Designing a nanobody against a YlbF family regulator

Target, a YlbF family regulator from Phycisphaerae: MPVDTQQILSEAEKLGQLVATHPAVARFKDAQKAVAGDPEAGRLLQEFDRTLDALGRQEQAGMPVTDAQRMQLESLQTRISSHLKIKALNLAQVEFVDILRKVTQTIQAQVQGTGGGAAQPAPAPASKILM

Starting nanobody: EVQLVESGGGLVQPGGSLRLSCAASGFLFEFYIMSWVRQAPGKGLEWIGRIDALGDTDYNPSLKSLVTISRDNSKNTLYLQMNSLRAEDTATYYCARDKNNFFPGLDPLDGLDYWGQGTTVTVSS

Computed backbone of the complex, before any changes:
Amino acid sequence: MPVDTQQILSEAEKLGQLVATHPAVARFKDAQKAVAGDPEAGRLLQEFDRTLDALGRQEQAGMPVTDAQRMQLESLQTRISSHLKIKALNLAQVEFVDILRKVTQTIQAQVQGTGGGAAQPAPAPASKILM
Amino acid sequence: EVQLVESGGGLVQPGGSLRLSCAASGFLFEFYIMSWVRQAPGKGLEWIGRIDALGDTDYNPSLKSLVTISRDNSKNTLYLQMNSLRAEDTATYYCARDKNNFFPGLDPLDGLDYWGQGTTVTVSS
């Protein structure tokens, strides 16, 4: 008997509920809350992103990034990498993403039986236009 | 101009090893997460793994025992060491830059904003 799409979505909801009980999901949610409640964490991440983007545009425009500017980014990176709540969030997110990847791979193995799919075009070198 | 150029591909025997390189220029390589991705003939993209700015790595679990990713920030170069190669490892291998600096996305391919042209590895007797 062929199954319809609604039956598939019903089973996916049950799977999602089961995944939600995994300890890695709880750790990820707790870590998100901890970072969101820490104004310094938010400021450091924003400042790093803004600075990296600005210096990247400077370099692309043919203006070399100075040693002082590079040291500014390194200082921000060190402060971010040593921030305990940000570090905890990074670790928890890696675990959570890994679980979702395993779930997706398990579903694909059952559907395809042999793996593989239609090739996706690779993006053009040094450009994100195609992606 | 962001450039990523892979090298080191070629023909290798089953059971052999190969080290791929990716030369980066036009961006502040040392501050970006970098990934390796491969595409076997007639197949979709398969994410291999990533390395963050500080050298910490995360791998596709199905490939973890076969690969090691490293970087040399002083040379703006990303590396992929592959061991115990099999015919199914025949693919074009790409390096890619991740737009995310500290946190992976849910789909590891979704954050990859610049890609190299790839280098082809053929595993055959």
């Amino acid at each position: 008997m062929p199954v319809d799409t609604q039956q598939i979505l019903s089973e996916a909801e049950k799977l999602g509920q089961l995944v939600a009980t995994h300890p890695a999901v709880a750790r990820f949610k707790d870590a998100q809350k901890a970072v969101a409640g820490d104004p310094e964490a938010g400021r450091l991440l924003q400042e790093f992103d803004r600075t990296l983007d600005a210096l990247g545009r400077q370099e692309q425009a043919g203006m070399p990034v100075t040693d002082a500017q590079r040291m500014q980014l390194e200082s921000l990176q060190t402060r971010i990498s040593s921030h305990l709540k940000i570090k905890a969030l990074n670790l928890a997110q890696v675990e959570f993403v890994d679980i979702l990847r395993k779930v997706t791979q398990t579903i694909q193995a059952q559907v395809q039986g042999t793996g593989g799919g239609a090739a996706q075009p690779a993006p053009a070198p040094a450009s994100k236009i195609l992606m | 101009e962001v450039q990523l150029v892979e090298s080191g591909g070629g023909l290798v025997q089953p059971g052999g090893s190969l080290r791929l390189s990716c030369a980066a220029s036009g961006f502040l390589f040392e501050f970006y997460i970098m990934s390796w991705v491969r595409q076997a003939p007639g197949k979709g993209l398969e994410w291999i793994g990533r390395i963050d700015a500080l050298g910490d790595t995360d791998y596709n679990p199905s490939l973890k025992s076969l690969v090691t990713i490293s970087r040399d920030n002083s040379k703006n170069t990303l590396y992929l060491q592959m061991n115990s190669l099999r015919a199914e490892d025949t693919a074009t291998y790409y390096c890619a830059r991740d737009k995310n600096n500290f946190f992976p996305g849910l789909d590891p391919l979704d954050g990859l904003d610049y890609w190299g042209q790839g280098t082809t590895v053929t595993v055959s007797s």

The site was mostly helical, with a loop region near the target's C-terminus. The binder's CDR1 lay around target Leu52 and Leu73, its CDR3 reached a hydrophobic patch including target Leu45, Ile80 and Ile86, and its framework met target Arg101. Numbering is sequential along each chain, not an antibody scheme. All structures and binding effects here were predicted by a model, and experiments might show otherwise.

Each step made two substitutions in the parent, the best design up to that point.

1. Y32R with G105V gave a predicted gain and became the parent. Arg32 kept the tyrosine's contact with target Leu52, while Val105 only grazed target Val97 and Arg101. Nearby, binder Pro104 and Pro108 gained contacts with those two residues, respectively. The CDR3 loop may have settled better, but neither substitution could be credited alone.

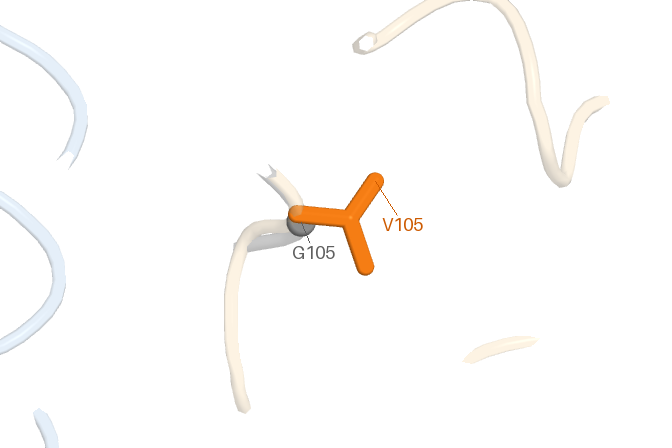
G105V, with no target residue near enough to draw; close-ups show old side chains in gray, new ones in orange and target residues in blue. These views use one predicted model apiece and draw its polar contacts as dashes; some don't hold up in repeat predictions, and the text doesn't count them.

2. F31W with F103Q scored below the parent and was dropped. Trp31 lost the phenylalanine's contacts with target Phe48 and Gln77. Gln103 kept target Leu45 but gave up Leu89, Asn90 and Gln93, and the binder shifted. A polar amide was probably a poor replacement for a ring lying between leucines.

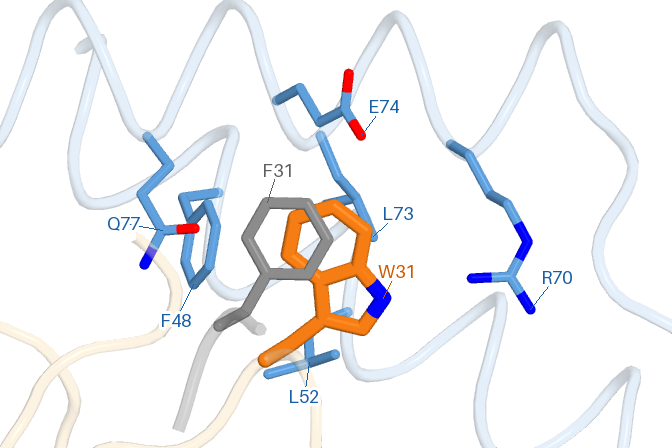
F31W among target Phe48, Leu52, Leu73, Glu74 and Gln77.

3. F31M with F103L brought a large predicted loss and was discarded. Of the broad surface under Phe31, methionine retained only target Leu52. Leu103 traded target Leu89, Asn90 and Gln93 for Val35 and Ile86, and the binder moved again. Both replacements were hydrophobic, which suggested that ring shape also mattered at one or both positions.

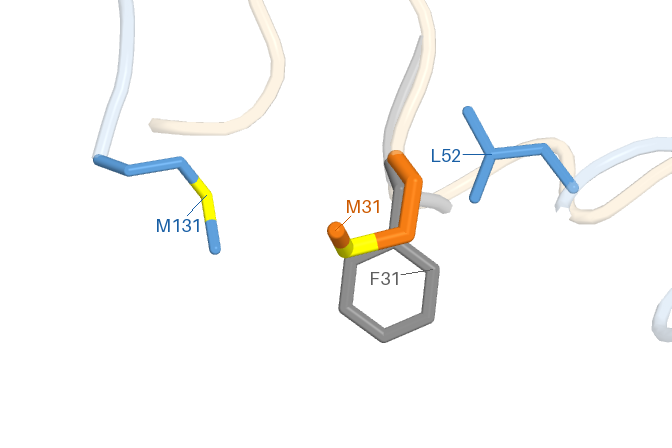
F31M with target Leu52 and Met131, the old binder laid onto the new pose.

4. D52T with Y114E was predicted to be tolerated, without displacing the parent. Neither side chain at binder position 52 held a lasting contact. Glu114 lost the tyrosine's contact with target Lys128 and formed no salt bridge in return, so that contact seemed dispensable.

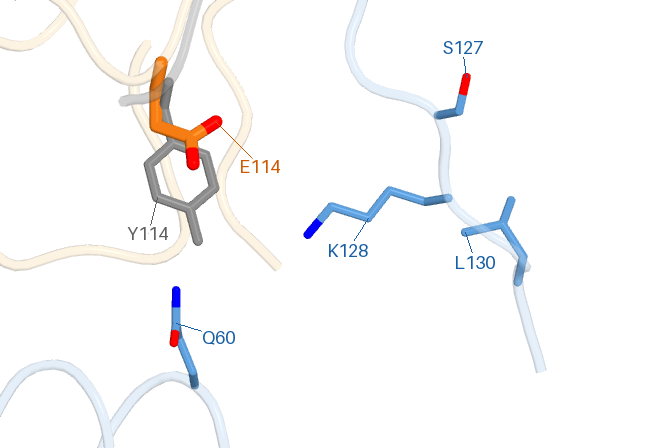
Y114E with target Gln60, Ser127, Lys128 and Leu130.

5. F102Y with P108D was more likely to bind, by the model, and both were kept. Where proline had simply rested against target Arg101, Asp108 formed a salt bridge. Tyr102 stayed on target Ile80 and exchanged Leu45 and Phe48 for Ile86 and Asn90, a partly polar setting that may suit its hydroxyl. Binder Asn101 also gained a hydrogen bond to target Asp53. Either substitution could have supplied the benefit.

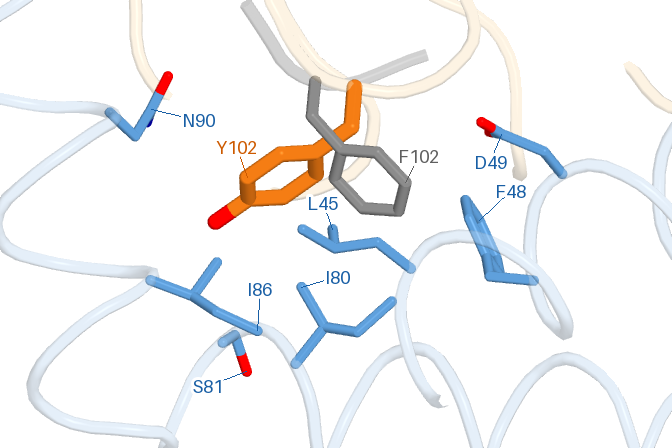
F102Y among target Leu45, Phe48, Ile80, Ile86 and Asn90.

6. D56L with V105S was predicted to be advantageous and gave the next parent. Asp56 had made no stable contact, whereas Leu56 reached target Leu91. Ser105 gave up the valine's faint touch on target Val97. The new pairing of leucines, which can shield nonpolar surface from water, was a plausible cause, although it was not tested alone.

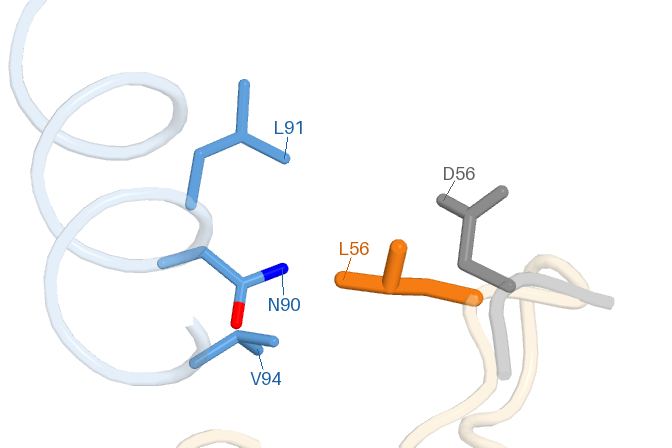
D56L beside target Asn90, Leu91 and Val94.

7. A53V with Y102F produced a predicted loss, so the parent stood. Ala53 had only brushed target Gln77. Val53 made a backbone hydrogen bond to it, but neighbouring binder Leu54 lost its own contact there. Phe102, lacking the hydroxyl, exchanged target Asn90 for Leu45. Either rearrangement might have outweighed the new bond.

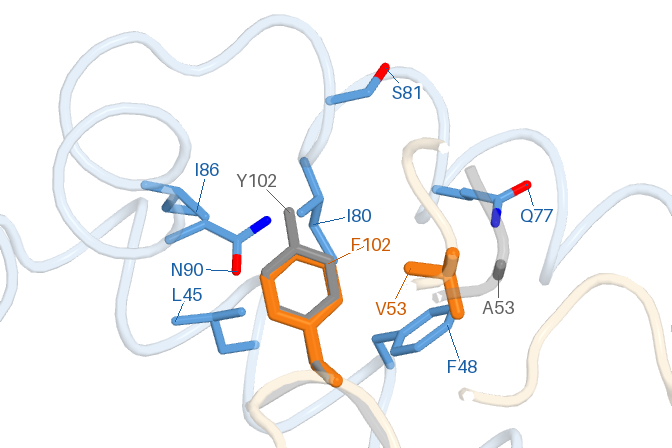
Y102F and A53V with target Leu45, Gln77, Ile80, Ile86 and Asn90.

8. The variant with L28P and Y102F was expected to be a weaker binder and was set aside. Pro28 kept target Leu52 and Leu55 and added Gly56, but no longer reached Glu59 or Val65. Phe102 touched the same residues as the tyrosine had. Proline's shorter reach was a possible cause, though the missing hydroxyl was shared with step 7.

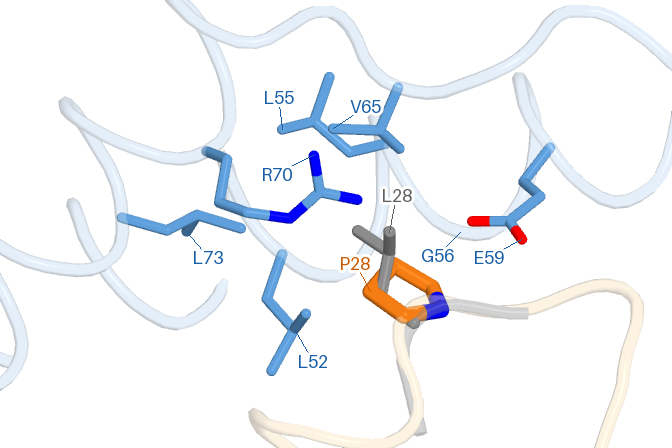
L28P among target Leu52, Leu55, Gly56, Glu59 and Val65.

9. F31W with D113M was predicted to be damaging and was not kept. Trp31 held all the phenylalanine's partners and added target Phe48. Met113 lost the aspartate's marginal contact with target Lys128, and binder Tyr114 also left that lysine. Binder Glu30 came near target Glu74, so repulsion may have offset the larger ring's extra contact.

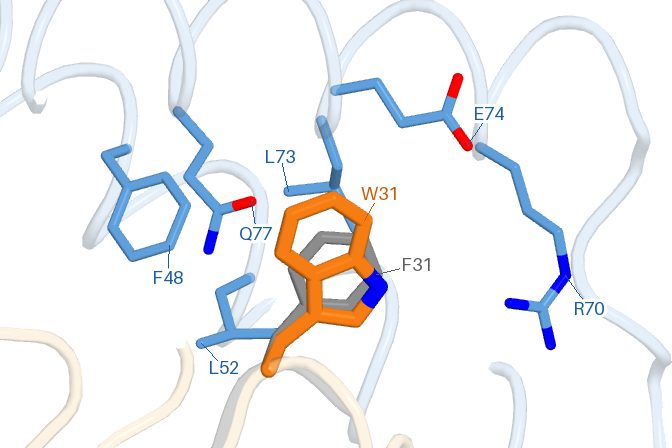
F31W with target Phe48, Leu52, Arg70, Leu73, Glu74 and Gln77.

10. A53V with N100D scored below the parent, which remained in place. Val53 sat more firmly against target Gln77 than alanine had, and position 100 stayed clear of the target before and after. Binder Arg32 lost target Leu52, and binder Leu45 lost target Pro123. Contacts at the substituted positions did not explain the result.

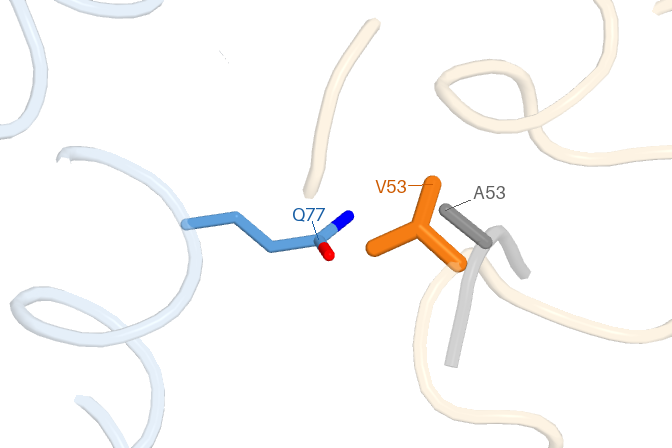
A53V beside target Gln77.

11. R32Y with Y102N was less likely to bind, by the model, and was rejected. Tyr32 touched target Leu52 as arginine had. Asn102, however, lost target Ile80, Ile86 and Asn90 and met only Leu45. A small polar side chain probably could not cover the isoleucines as the aromatic ring did.

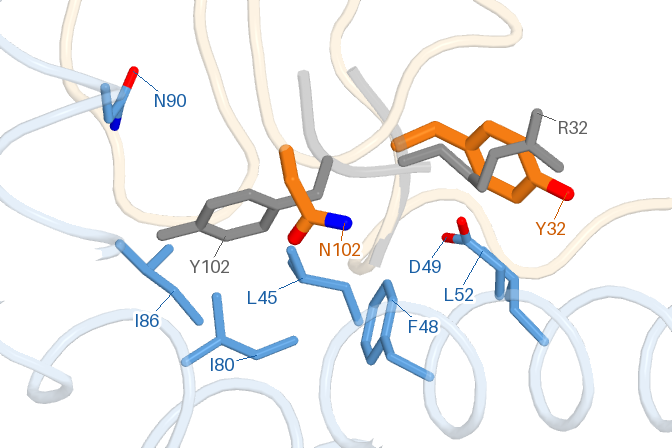
Y102N and R32Y with target Leu45, Leu52, Ile80, Ile86 and Asn90.

12. D58S with D108E led to a predicted loss and was dropped. Glu108 preserved the salt bridge to target Arg101 and added contact with Val97. Asp58 had also bridged to that arginine and lain against target Val94, while serine only skimmed the valine. Losing this bridge seemed the likelier cause, even though Asp58 had sat near the like charge of target Asp98.

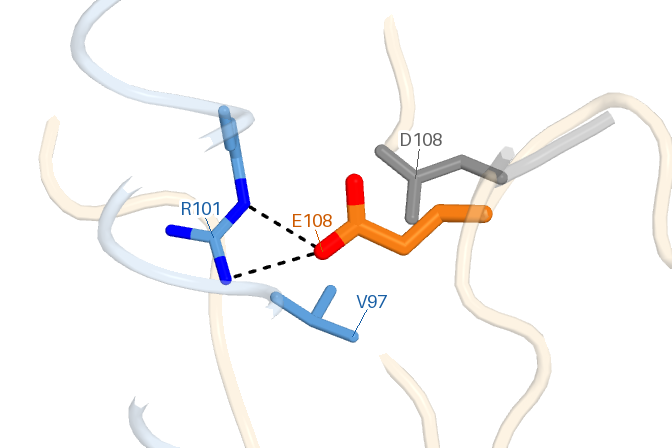
D108E with target Val97 and Arg101.

13. D52N with Y114H scored about level with the parent, which was retained. Asn52, like the aspartate, hardly met target Asn90. His114 lost the tyrosine's hydrogen bond to target Gln60 and most of its contact with Ser127 and Lys128. As in step 4, these interactions appeared to contribute little.

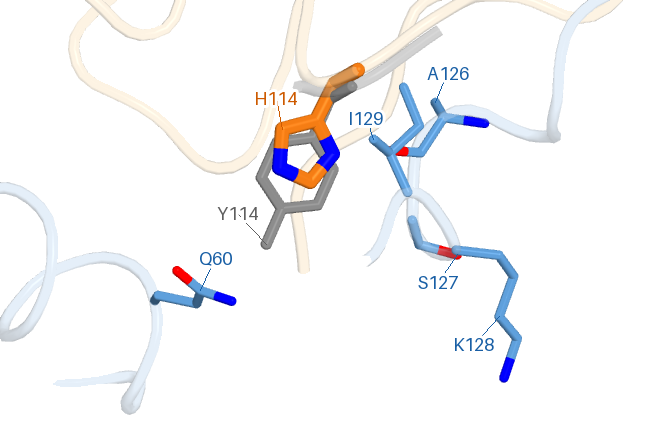
Y114H near target Gln60, Ser127 and Lys128.

14. G26Y with P104D was predicted to be severely damaging and was discarded. Tyr26, like the glycine, made only glancing contact with target Glu59. Asp104 lost the proline's backbone hydrogen bond to target Gln93, while binder Tyr102 left target Ile80 and binder Phe103 left target Leu45. Proline restricts the backbone, so it may have held both rings in place.

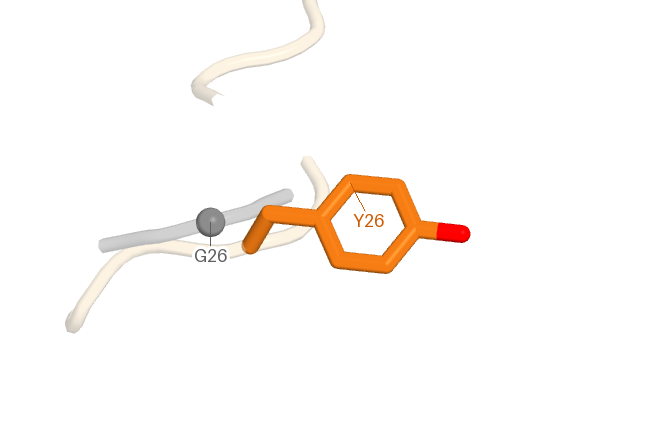
G26Y, with no target residue close enough to be drawn.

15. D108T with Y114D gave a design expected to be a weaker binder, and the parent stayed. Thr108 still touched target Arg101 but could not form a salt bridge. Asp114 lost target Gln60, Ser127 and Lys128. Since other replacements of Tyr114 had been tolerated, the missing charge at position 108 was the more probable cause.

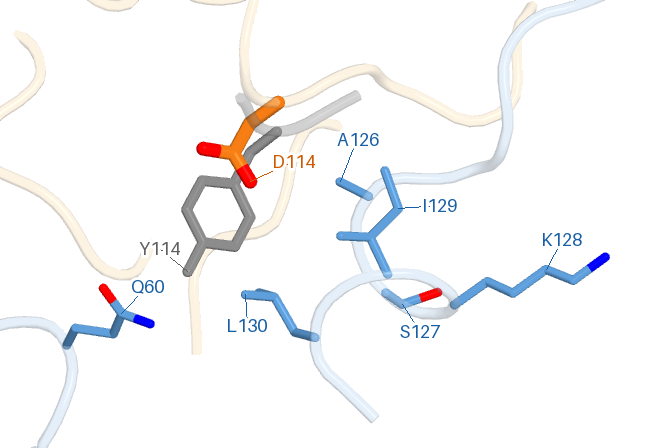
Y114D near target Gln60, Ser127, Lys128 and Ile129.

16. F27N with L106F made no clear predicted difference and was not adopted. Phe27 had scarcely reached target Glu59, whereas Asn27 formed hydrogen bonds involving Glu59 and the backbone of Val65. Phe106 kept the leucine's contacts with target Gln93, Phe96 and Val97 and added Phe28. Lost framework contacts with target Gln60 and Pro123 may have cancelled these additions.

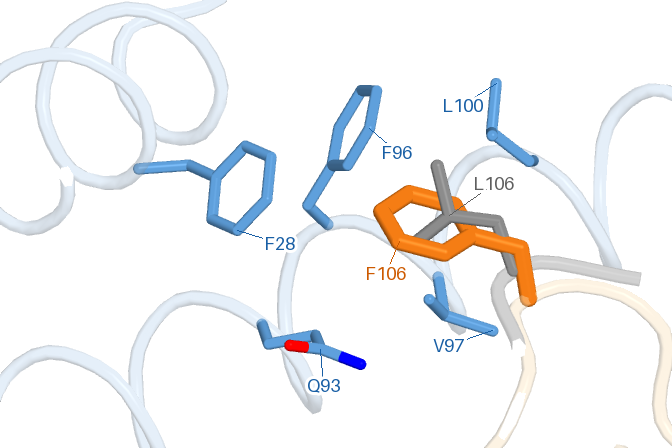
L106F among target Phe28, Gln93, Phe96 and Val97.

The best design came from step 6 and scored far above the start, with a confidently predicted interface. Relative to the start, it carried Y32R, D56L, F102Y, G105S and P108D.

Final nanobody: EVQLVESGGGLVQPGGSLRLSCAASGFLFEFRIMSWVRQAPGKGLEWIGRIDALGLTDYNPSLKSLVTISRDNSKNTLYLQMNSLRAEDTATYYCARDKNNYFPSLDDLDGLDYWGQGTTVTVSS

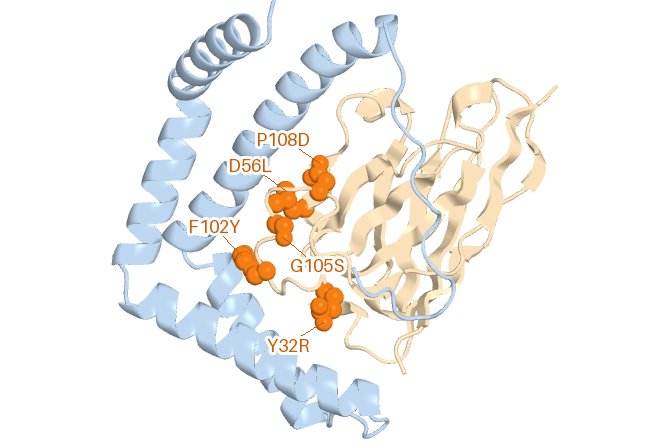
The whole final complex, with the target pale blue, the binder pale orange and side chains that differ from the start as orange spheres.

Because substitutions came in pairs, the preferences of single positions remained inferences. The predictions favored an aromatic core in the binder: Phe31 against target Leu52 and Leu73, Tyr102 against target Ile80, Ile86 and Asn90, and Phe103 against target Leu45 and Leu89, with Pro104 supporting the loop. Around it they favored leucines at binder positions 28 and 56, reaching target Val65 and Leu91, and acidic side chains at 58 and 108 to pair with target Arg101. Binder positions 27, 52, 106 and 114 appeared more permissive. The predictions disfavored designs that replaced Phe31, even with a larger ring, removed the hydroxyl or ring at 102 or the ring at 103, put aspartate at 104, proline at 28 or valine at 53, or gave up a salt bridge to target Arg101.